# Helical minibinders against a bacterial GNAT acetyltransferase

A methionine near the end of a helix was the most distinctive residue of this site on a bacterial acetyltransferase of the GNAT family. Its flexible, nonpolar side chain lay between small helical alanines and a sheet bearing both hydrophobic and charged residues. All structures and binding effects described here were computed, and none was measured.

Target sequence: MSTLAPVRLRIVPVSFREATAFIAAHHRHYRPPRGMKFAIGIEHAGHLVGVATAGRPVARLLDDDSTVEVTRTCTLGHHGANSKLYGACWRAARAMGYDRMVTYTQHGETGASLRAAGLVAVTDLRPRSGWSTPGRPRQDRGVDRIARVRWEIRAGDAAAAV

Starting minibinder, 92 residues: MKELLKRLFRFIAIFYVIAEDNYKDADEKTKKKYEKAIEEARKLLDEIVEEFSKNGLEDDEEVKKYIEKAKDALREMRKEFGFSRYDDFDDE

Computed backbone of the complex, before any changes:
């Protein structure tokens, strides 16, 4: 580059196969999503450094034709990568006609990247007890038993915040 | 048939977000790749619209919605990125 400017993070295409492989390689305790509506990558200096996947909301009450959930995000820790991915996911969701995007953080996570992308915390989700166990429970079943915070962004929230 | 239209629409929406992030500072070779990808998407949209006509589905409300959204997205990309080569979606 003639200016020697720092190489910036770039939103890039990623196939479902590429996104799944990236998550599998860098998130060793987490299964890749089985179904997704779209995936978006983020690149630095020619290398994929993060992905996000979005799909149908898990919560039945949110599963309408107007809501999408960011189901996985996985980055290598580059500054701003998470928030840029969430922003790109929201812009894609809006272009697809969705009016709401949701995602979740576990307890103890600050949600800074979500807030930076314009999402707001809307619900504390309590862990569930007495949950019927399938025949093959994982060692880390605690994901369903950990308090979570639901975050969302809606069409028109930016106008309301002005 | 409707599912293929939805997949194409999602591709167009994703590509728009990617192009929004990258087009301004892309070199001319990369800009031409974006133009070609959008041209291919437009051609595929035209084929899908023709298939819906042949099957009498052009008045289906869901079909009309997705076709209009796809056309709108392609139109916005042409305006933002200056693609003047293709006339089927030219509103100027």
């Amino acid at each position: 580059m003639s200016t020697l400017a720092p190489v910036r993070l770039r939103i890039v295409p990623v196939s479902f196969r590429e996104a799944t492989a990236f998550i599998a390689a860098h998130h060793r305790h987490y299964r890749p999503p089985r179904g997704m509506k779209f995936a978006i990558g983020i690149e630095h200096a020619g290398h994929l450094v993060g992905v996000a996947t979005a799909g149908r909301p898990v919560a039945r009450l949110l599963d309408d034709d107007s809501t999408v959930e960011v189901t996985r995000t996985c980055t290598l820790g580059h500054h701003g990568a998470n928030s840029k991915l969430y922003g790109a996911c929201w812009r894609a969701a809006r272009a697809m006609g969705y009016d709401r995007m949701v995602t979740y953080t576990q307890h103890g996570e600050t949600g800074a990247s979500l807030r930076a992308a314009g999402l707001v915390a809307v619900t504390d989700l309590r862990p569930r007890s007495g949950w019927s166990t399938p025949g093959r429970p994982r060692q880390d079943r605690g994901v369903d038993r950990i308090a979570r915070v639901r975050w969302e962004i809606r069409a028109g929230d930016a106008a309301a915040a002005v | 048939m409707k599912e293929l239209l939805k997949r194409l629409f999602r591709f167009i929406a994703i590509f728009y977000v990617i192009a929004e992030d990258n087009y301004k500072d892309a070199d001319e070779k990369t800009k031409k790749k974006y133009e070609k990808a959008i041209e291919e998407a437009r051609k595929l949209l035209d084929e899908i619209v023709e298939e819906f006509s042949k099957n009498g589905l052009e008045d289906d409300e869901e079909v009309k919605k997705y076709i209009e959204k796809a056309k709108d997205a392609l139109r916005e990309m042409r305006k933002e990125f200056g693609f003047s080569r293709y006339d089927d979606f030219d509103d100027e």

The binder's first helix lay across the site, with F9, R10, A13 and I14 gathered around that methionine, target M96. Binder V17 rested on the target helix, I18 met target V12 and P13, and a polar stretch from E20 to D25 supplied salt bridges and hydrogen bonds. Every replacement below was made in the binder and compared with the running best, initially the starting design.

## K69R

Predicted binding was essentially unchanged by K69R. The lysine, in the third helix, had only grazed target G97, whereas arginine donated a hydrogen bond to the backbone of target M96. Such a peripheral bond probably gained little over hydration, and the lysine stayed.

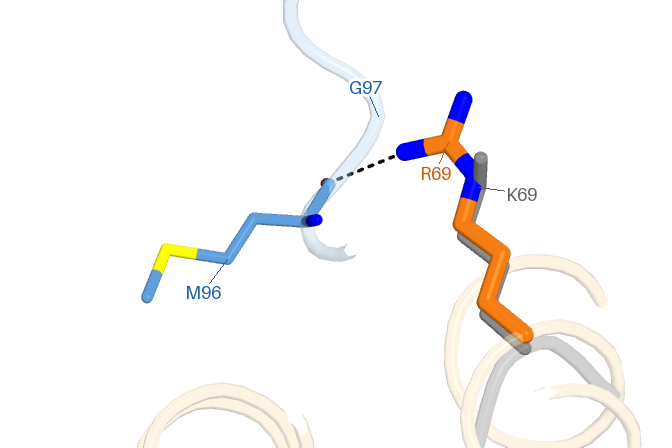
K69R beside target M96 and G97, with the old side chain gray, the new one orange and target residues blue. In every panel, a dashed line is a polar contact in that particular model; the text counts only contacts that most of the models share.

## V17L+I18W+N22E

The variant V17L+I18W+N22E ranked far lower and yielded no reliable binding pose. It enlarged two packed side chains of the first helix and put an acid where asparagine had hydrogen-bonded to target R10 and I11. Crowding was plausible, but no single replacement could be blamed.

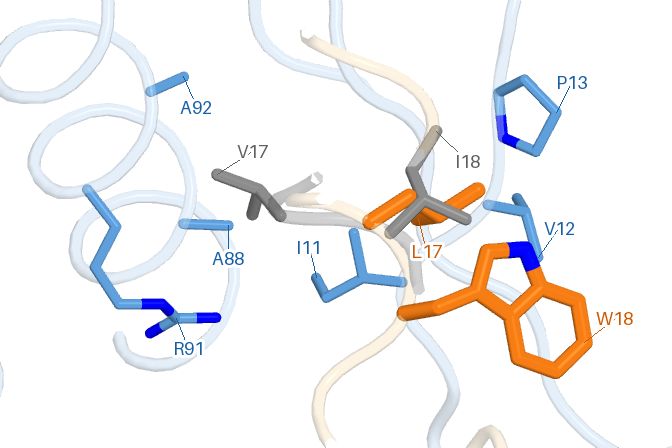
V17L and I18W laid onto the earlier pose, near target I11, V12, P13, A88, R91 and A92.

## V17W

On its own, V17W was predicted to diminish binding sharply, again leaving the pose uncertain. Valine had fitted against target A88, R91 and A92. Alanines let a neighboring helix approach closely, so there was probably no room for an indole ring.

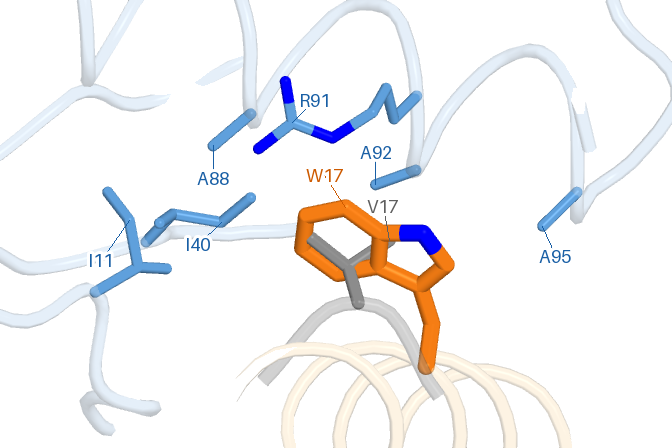
V17W among target I11, I40, A88, R91, A92 and A95.

## N22W

N22W was predicted to boost binding greatly and became the running best. Tryptophan kept the hydrogen bond to the backbone of target I11, and traded the one to target R10 for packing against that arginine. An indole suits this arrangement, offering both an NH donor and a broad face on which an arginine can lie.

The pose also shifted. Binder F9, F15 and I18 gained contacts with target V162, P13 and I11, respectively, while the E20 salt bridge to target R91 and the D21 bonds to target R8 disappeared. Some of the benefit may have come from this wider packing.

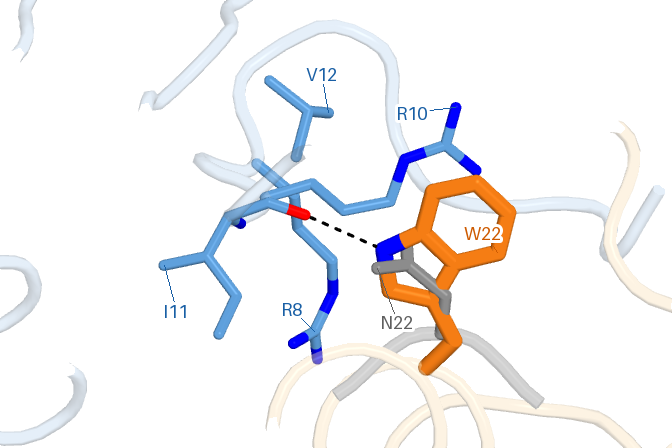
N22W next to target R8, R10, I11 and V12.

## E62K

The charge reversal E62K left predicted binding about the same and was not kept. Neither residue at this third-helix position held a steady contact with the target. A new contact between binder F52 and target A160 brought no evident benefit.

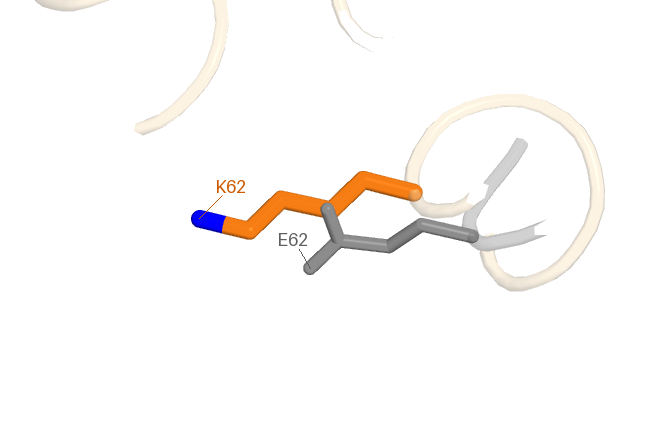
E62K, with no target residue close enough to be drawn.

## F9W+R10E+I14L

The predicted effect of F9W+R10E+I14L was strongly negative, and no dependable pose emerged. All three original residues had touched target M96. Glutamate might have been expected to suit nearby target K37 better than arginine did, but any such advantage was hidden in a variant that also reshaped the hydrophobic packing.

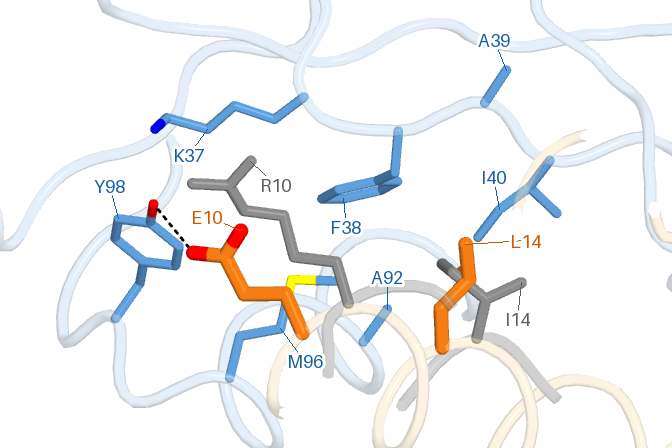
I14L and R10E near target K37, F38, A39, I40, A92, M96 and Y98.

## V17Y+D21L+Y86F

V17Y+D21L+Y86F ranked much lower, with no convincing placement on the target. It removed the D21 salt bridge to target K84 and the hydroxyl of loop residue Y86, which had hydrogen-bonded to the backbone of target P13. The large ring at position 17 recalled V17W and might have been enough, though it was not isolated here.

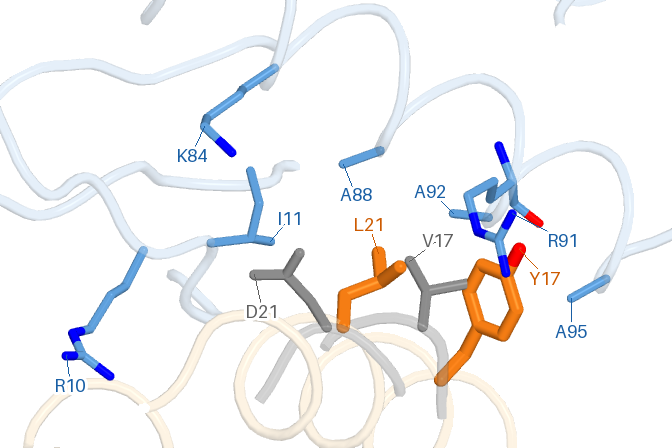
V17Y and D21L near target R10, I11, K84, A88, R91, A92 and A95.

## W22R+R85N+E92D

Predicted binding was greatly reduced by W22R+R85N+E92D. Arginine at 22 preserved the packing and the backbone hydrogen bond but brought a positive charge close to target R10. In the binder's C-terminal loop, N85 lost the salt bridge to target E43 and D92 lost contact with target F16. Repulsion and these losses could all have contributed.

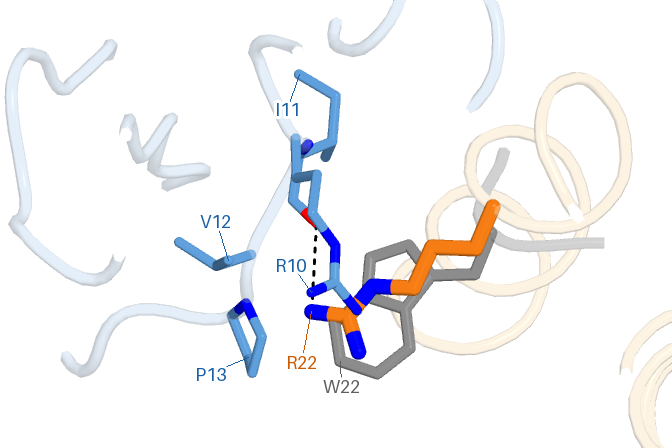
W22R beside target R10, I11, V12 and P13.

## W22T

With W22T, the design ranked lower. The short threonine made no lasting contact, giving up both the packing on target R10 and the hydrogen bond to target I11. This supported the inference that position 22 needed reach and a broad surface.

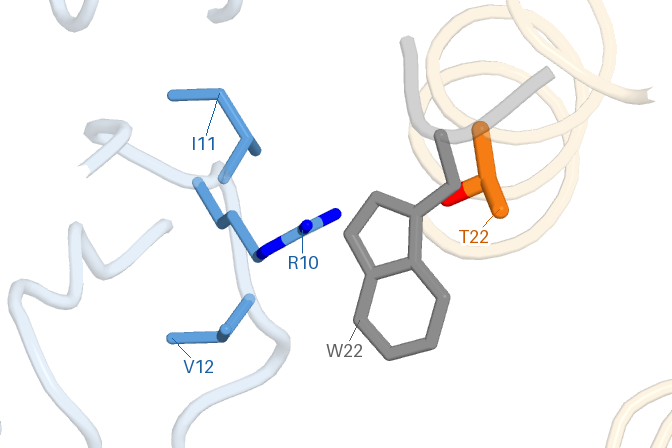
W22T facing target R10, I11 and V12.

## R10Q+V17A+A26H

The combination R10Q+V17A+A26H was predicted to diminish binding severely. Glutamine removed the like-charge pairing with target K37, but also the packing against it. A17 gained a backbone hydrogen bond to target R91 yet no longer reached target A88, and position 26 stayed out of contact. The pose shifted, and binder F9 and F52 left target V162. Lost packing seemed to outweigh any electrostatic relief.

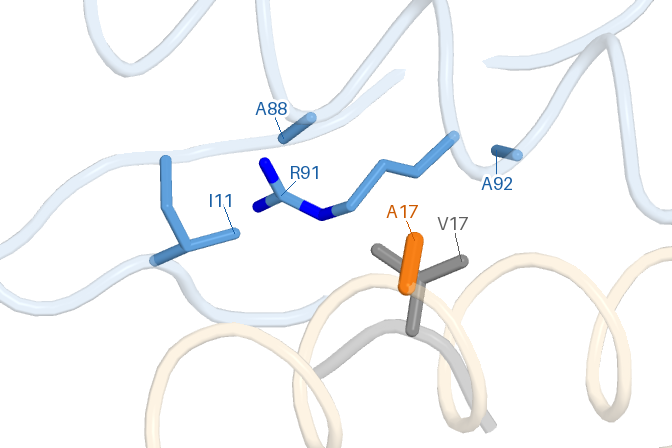
V17A near target I11, A88, R91 and A92.

## F9Y+D88S+E92V

F9Y+D88S+E92V had a negative predicted effect. Tyrosine retained the packing on target M96 and V162 and added a hydrogen bond to the backbone of target A95. In the loop, however, S88 gave up a salt bridge to target R17, and V92 no longer touched target F16. These losses may have dominated, but the tyrosine was never tested alone.

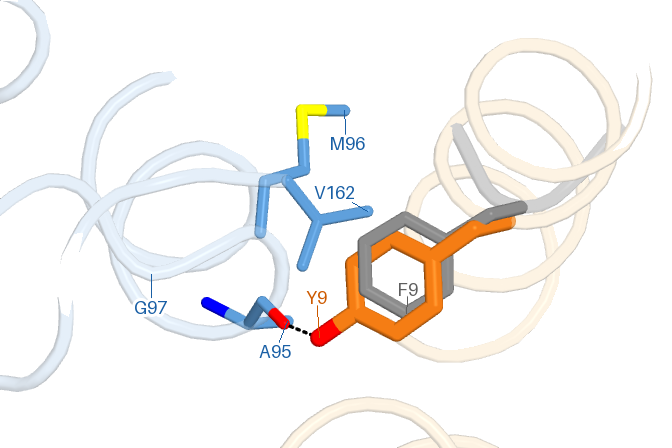
F9Y beside target A95, M96, G97 and V162.

## F83E+R85Q+E92D

The loop variant F83E+R85Q+E92D ranked far lower, and its pose could not be established. It replaced the ring lying on target P13 with an acid, neutralized the partner of target E43 and shortened the residue touching target F16. With the first helix unedited, the result suggested that the loop mattered too.

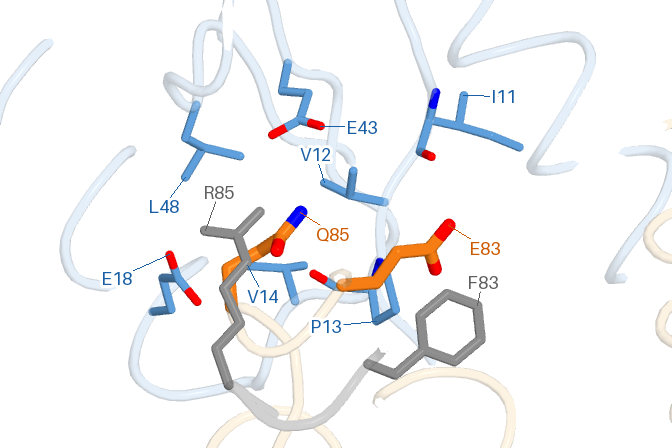
R85Q and F83E laid onto the earlier pose, near target I11, V12, P13, V14, E18, E43 and L48.

## A13S

A13S reduced predicted binding by a wide margin. Serine still touched target M96, while elsewhere binder F9 lost target V162, binder R10 moved from target K37 to F38, and E20 and D21 regained polar contacts. These changes did not clearly explain so large a drop. A hydroxyl may have been costly to bury against methionine, and serine also favors a helix less than alanine does.

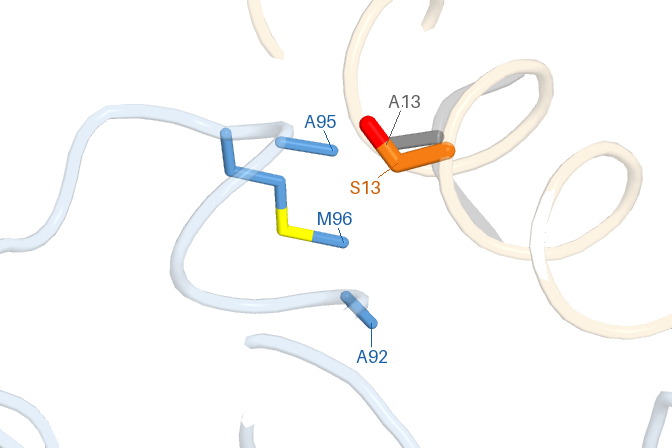
A13S against target A92, A95 and M96.

## Y86L

Y86L ranked about level with the running best and was not adopted. Leucine kept neither the tyrosine's hydrogen bond to target P13 nor its packing on target P13 and V14. Those contacts apparently contributed little.

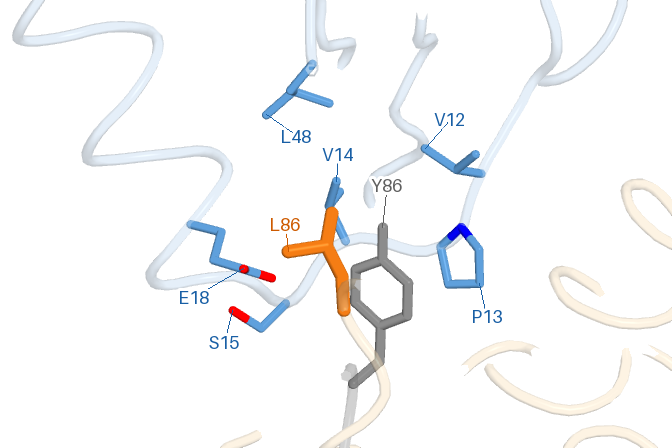
Y86L near target V12, P13, V14, S15, E18 and L48.

## V17E+I18M+D25Q

For V17E+I18M+D25Q, the predicted effect was heavily negative, with no trustworthy pose. Glutamate brought charge to the snug contact with the target helix, and methionine replaced a branched residue lying on target I11, V12 and P13. D25 had by then no steady partner. Burying the acid was a likely cost, even with target R91 nearby.

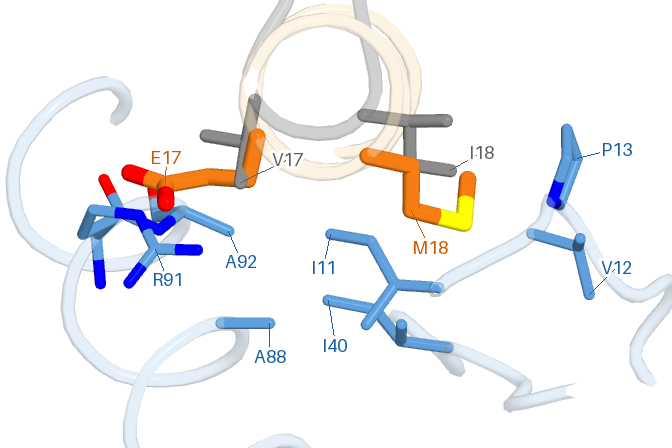
I18M and V17E laid onto the earlier pose, near target I11, V12, P13, I40, A88, R91 and A92.

## Y86M

With Y86M, predicted binding was effectively unchanged, and tyrosine remained. The flexible methionine made no persistent contact in place of those with target P13 and V14, echoing the leucine result.

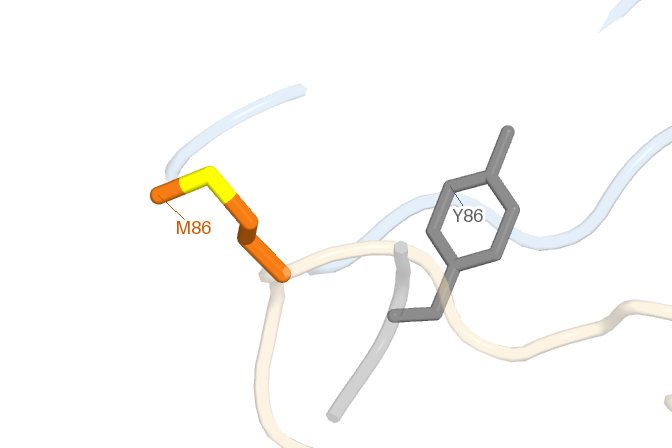
Y86M, with the old binder laid onto the new pose and no target residue close enough to be drawn.

## Y86I

The predicted effect of Y86I was neutral, so the running best stood. Isoleucine also lost the tyrosine's contacts, while binder F89 came to rest on target V14. The loop seemed able to accommodate quite different shapes at 86.

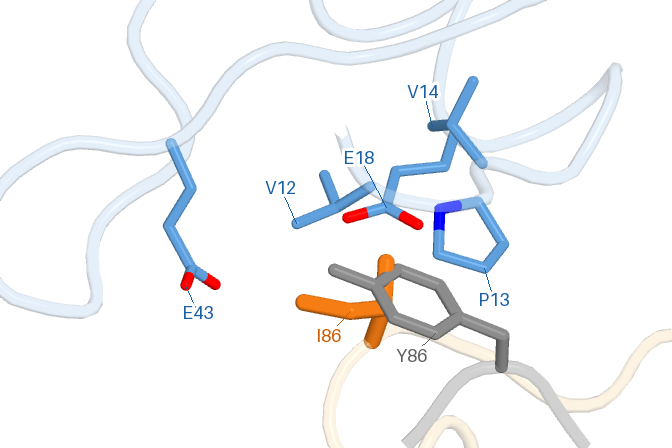
Y86I, with the old binder laid onto the new pose, near target V12, P13, V14, E18 and E43.

## I14V+I18V+A73V

Predicted binding was improved by I14V+I18V+A73V, which became the running best. V14 still packed on target F38 and I40 but no longer on M96, and V18 kept its contacts with target I11, V12 and P13. Position 73, in the third helix, remained out of contact, and D21 lost its salt bridge to target K84. Smaller side chains may have let the helix settle more comfortably, but the contacts did not account for the gain, and no replacement could be credited alone.

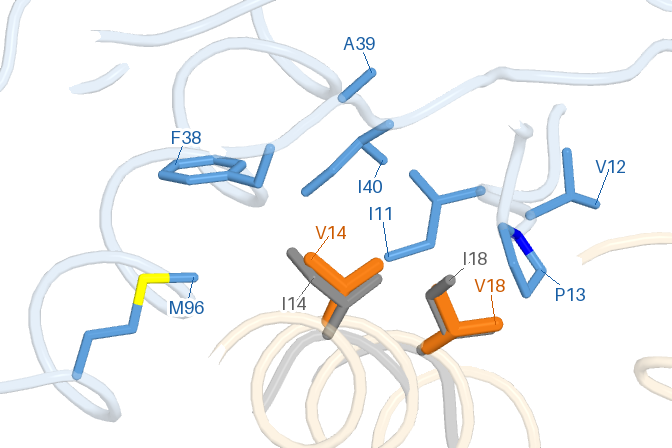
I14V and I18V against target I11, V12, P13, F38, A39, I40 and M96.

## The final design

The best design overall carried I14V+I18V+N22W+A73V. It ranked far higher than the start, and its interface was predicted with confidence.

Final sequence: MKELLKRLFRFIAVFYVVAEDWYKDADEKTKKKYEKAIEEARKLLDEIVEEFSKNGLEDDEEVKKYIEKAKDVLREMRKEFGFSRYDDFDDE

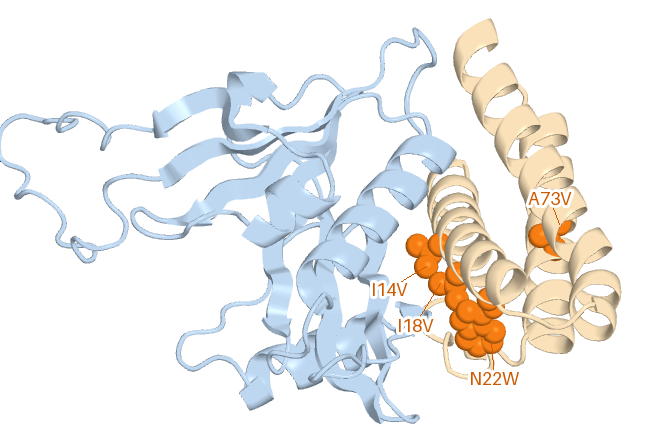
The final complex, with the target pale blue, the binder pale orange and side chains that differ from the start as orange spheres.

## What the target wants from a binder

The predictions favored a helix with a compact, nonpolar face: alanine at 13 against target M96, valine at 17 against target A88, R91 and A92, and valines at 14 and 18 over the target's sheet, the last two supported only together with A73V. Large rings belonged toward the ends of this face. F9 bridged target M96 and V162, and W22, the clearest single gain, lay on target R10 while hydrogen-bonding to the backbone of target I11.

In the loop, the predictions favored keeping F83 on target P13, a positive R85 near target E18 and E43, and D88 by target S15 and F16, although this evidence came from combined replacements. Positions 62, 69 and 86 tolerated the single replacements tried. The changes to avoid, by these predictions, were bulk at 17, a hydroxyl at 13 and a short side chain at 22, and probably also charge at 17 or a positive residue facing target R10.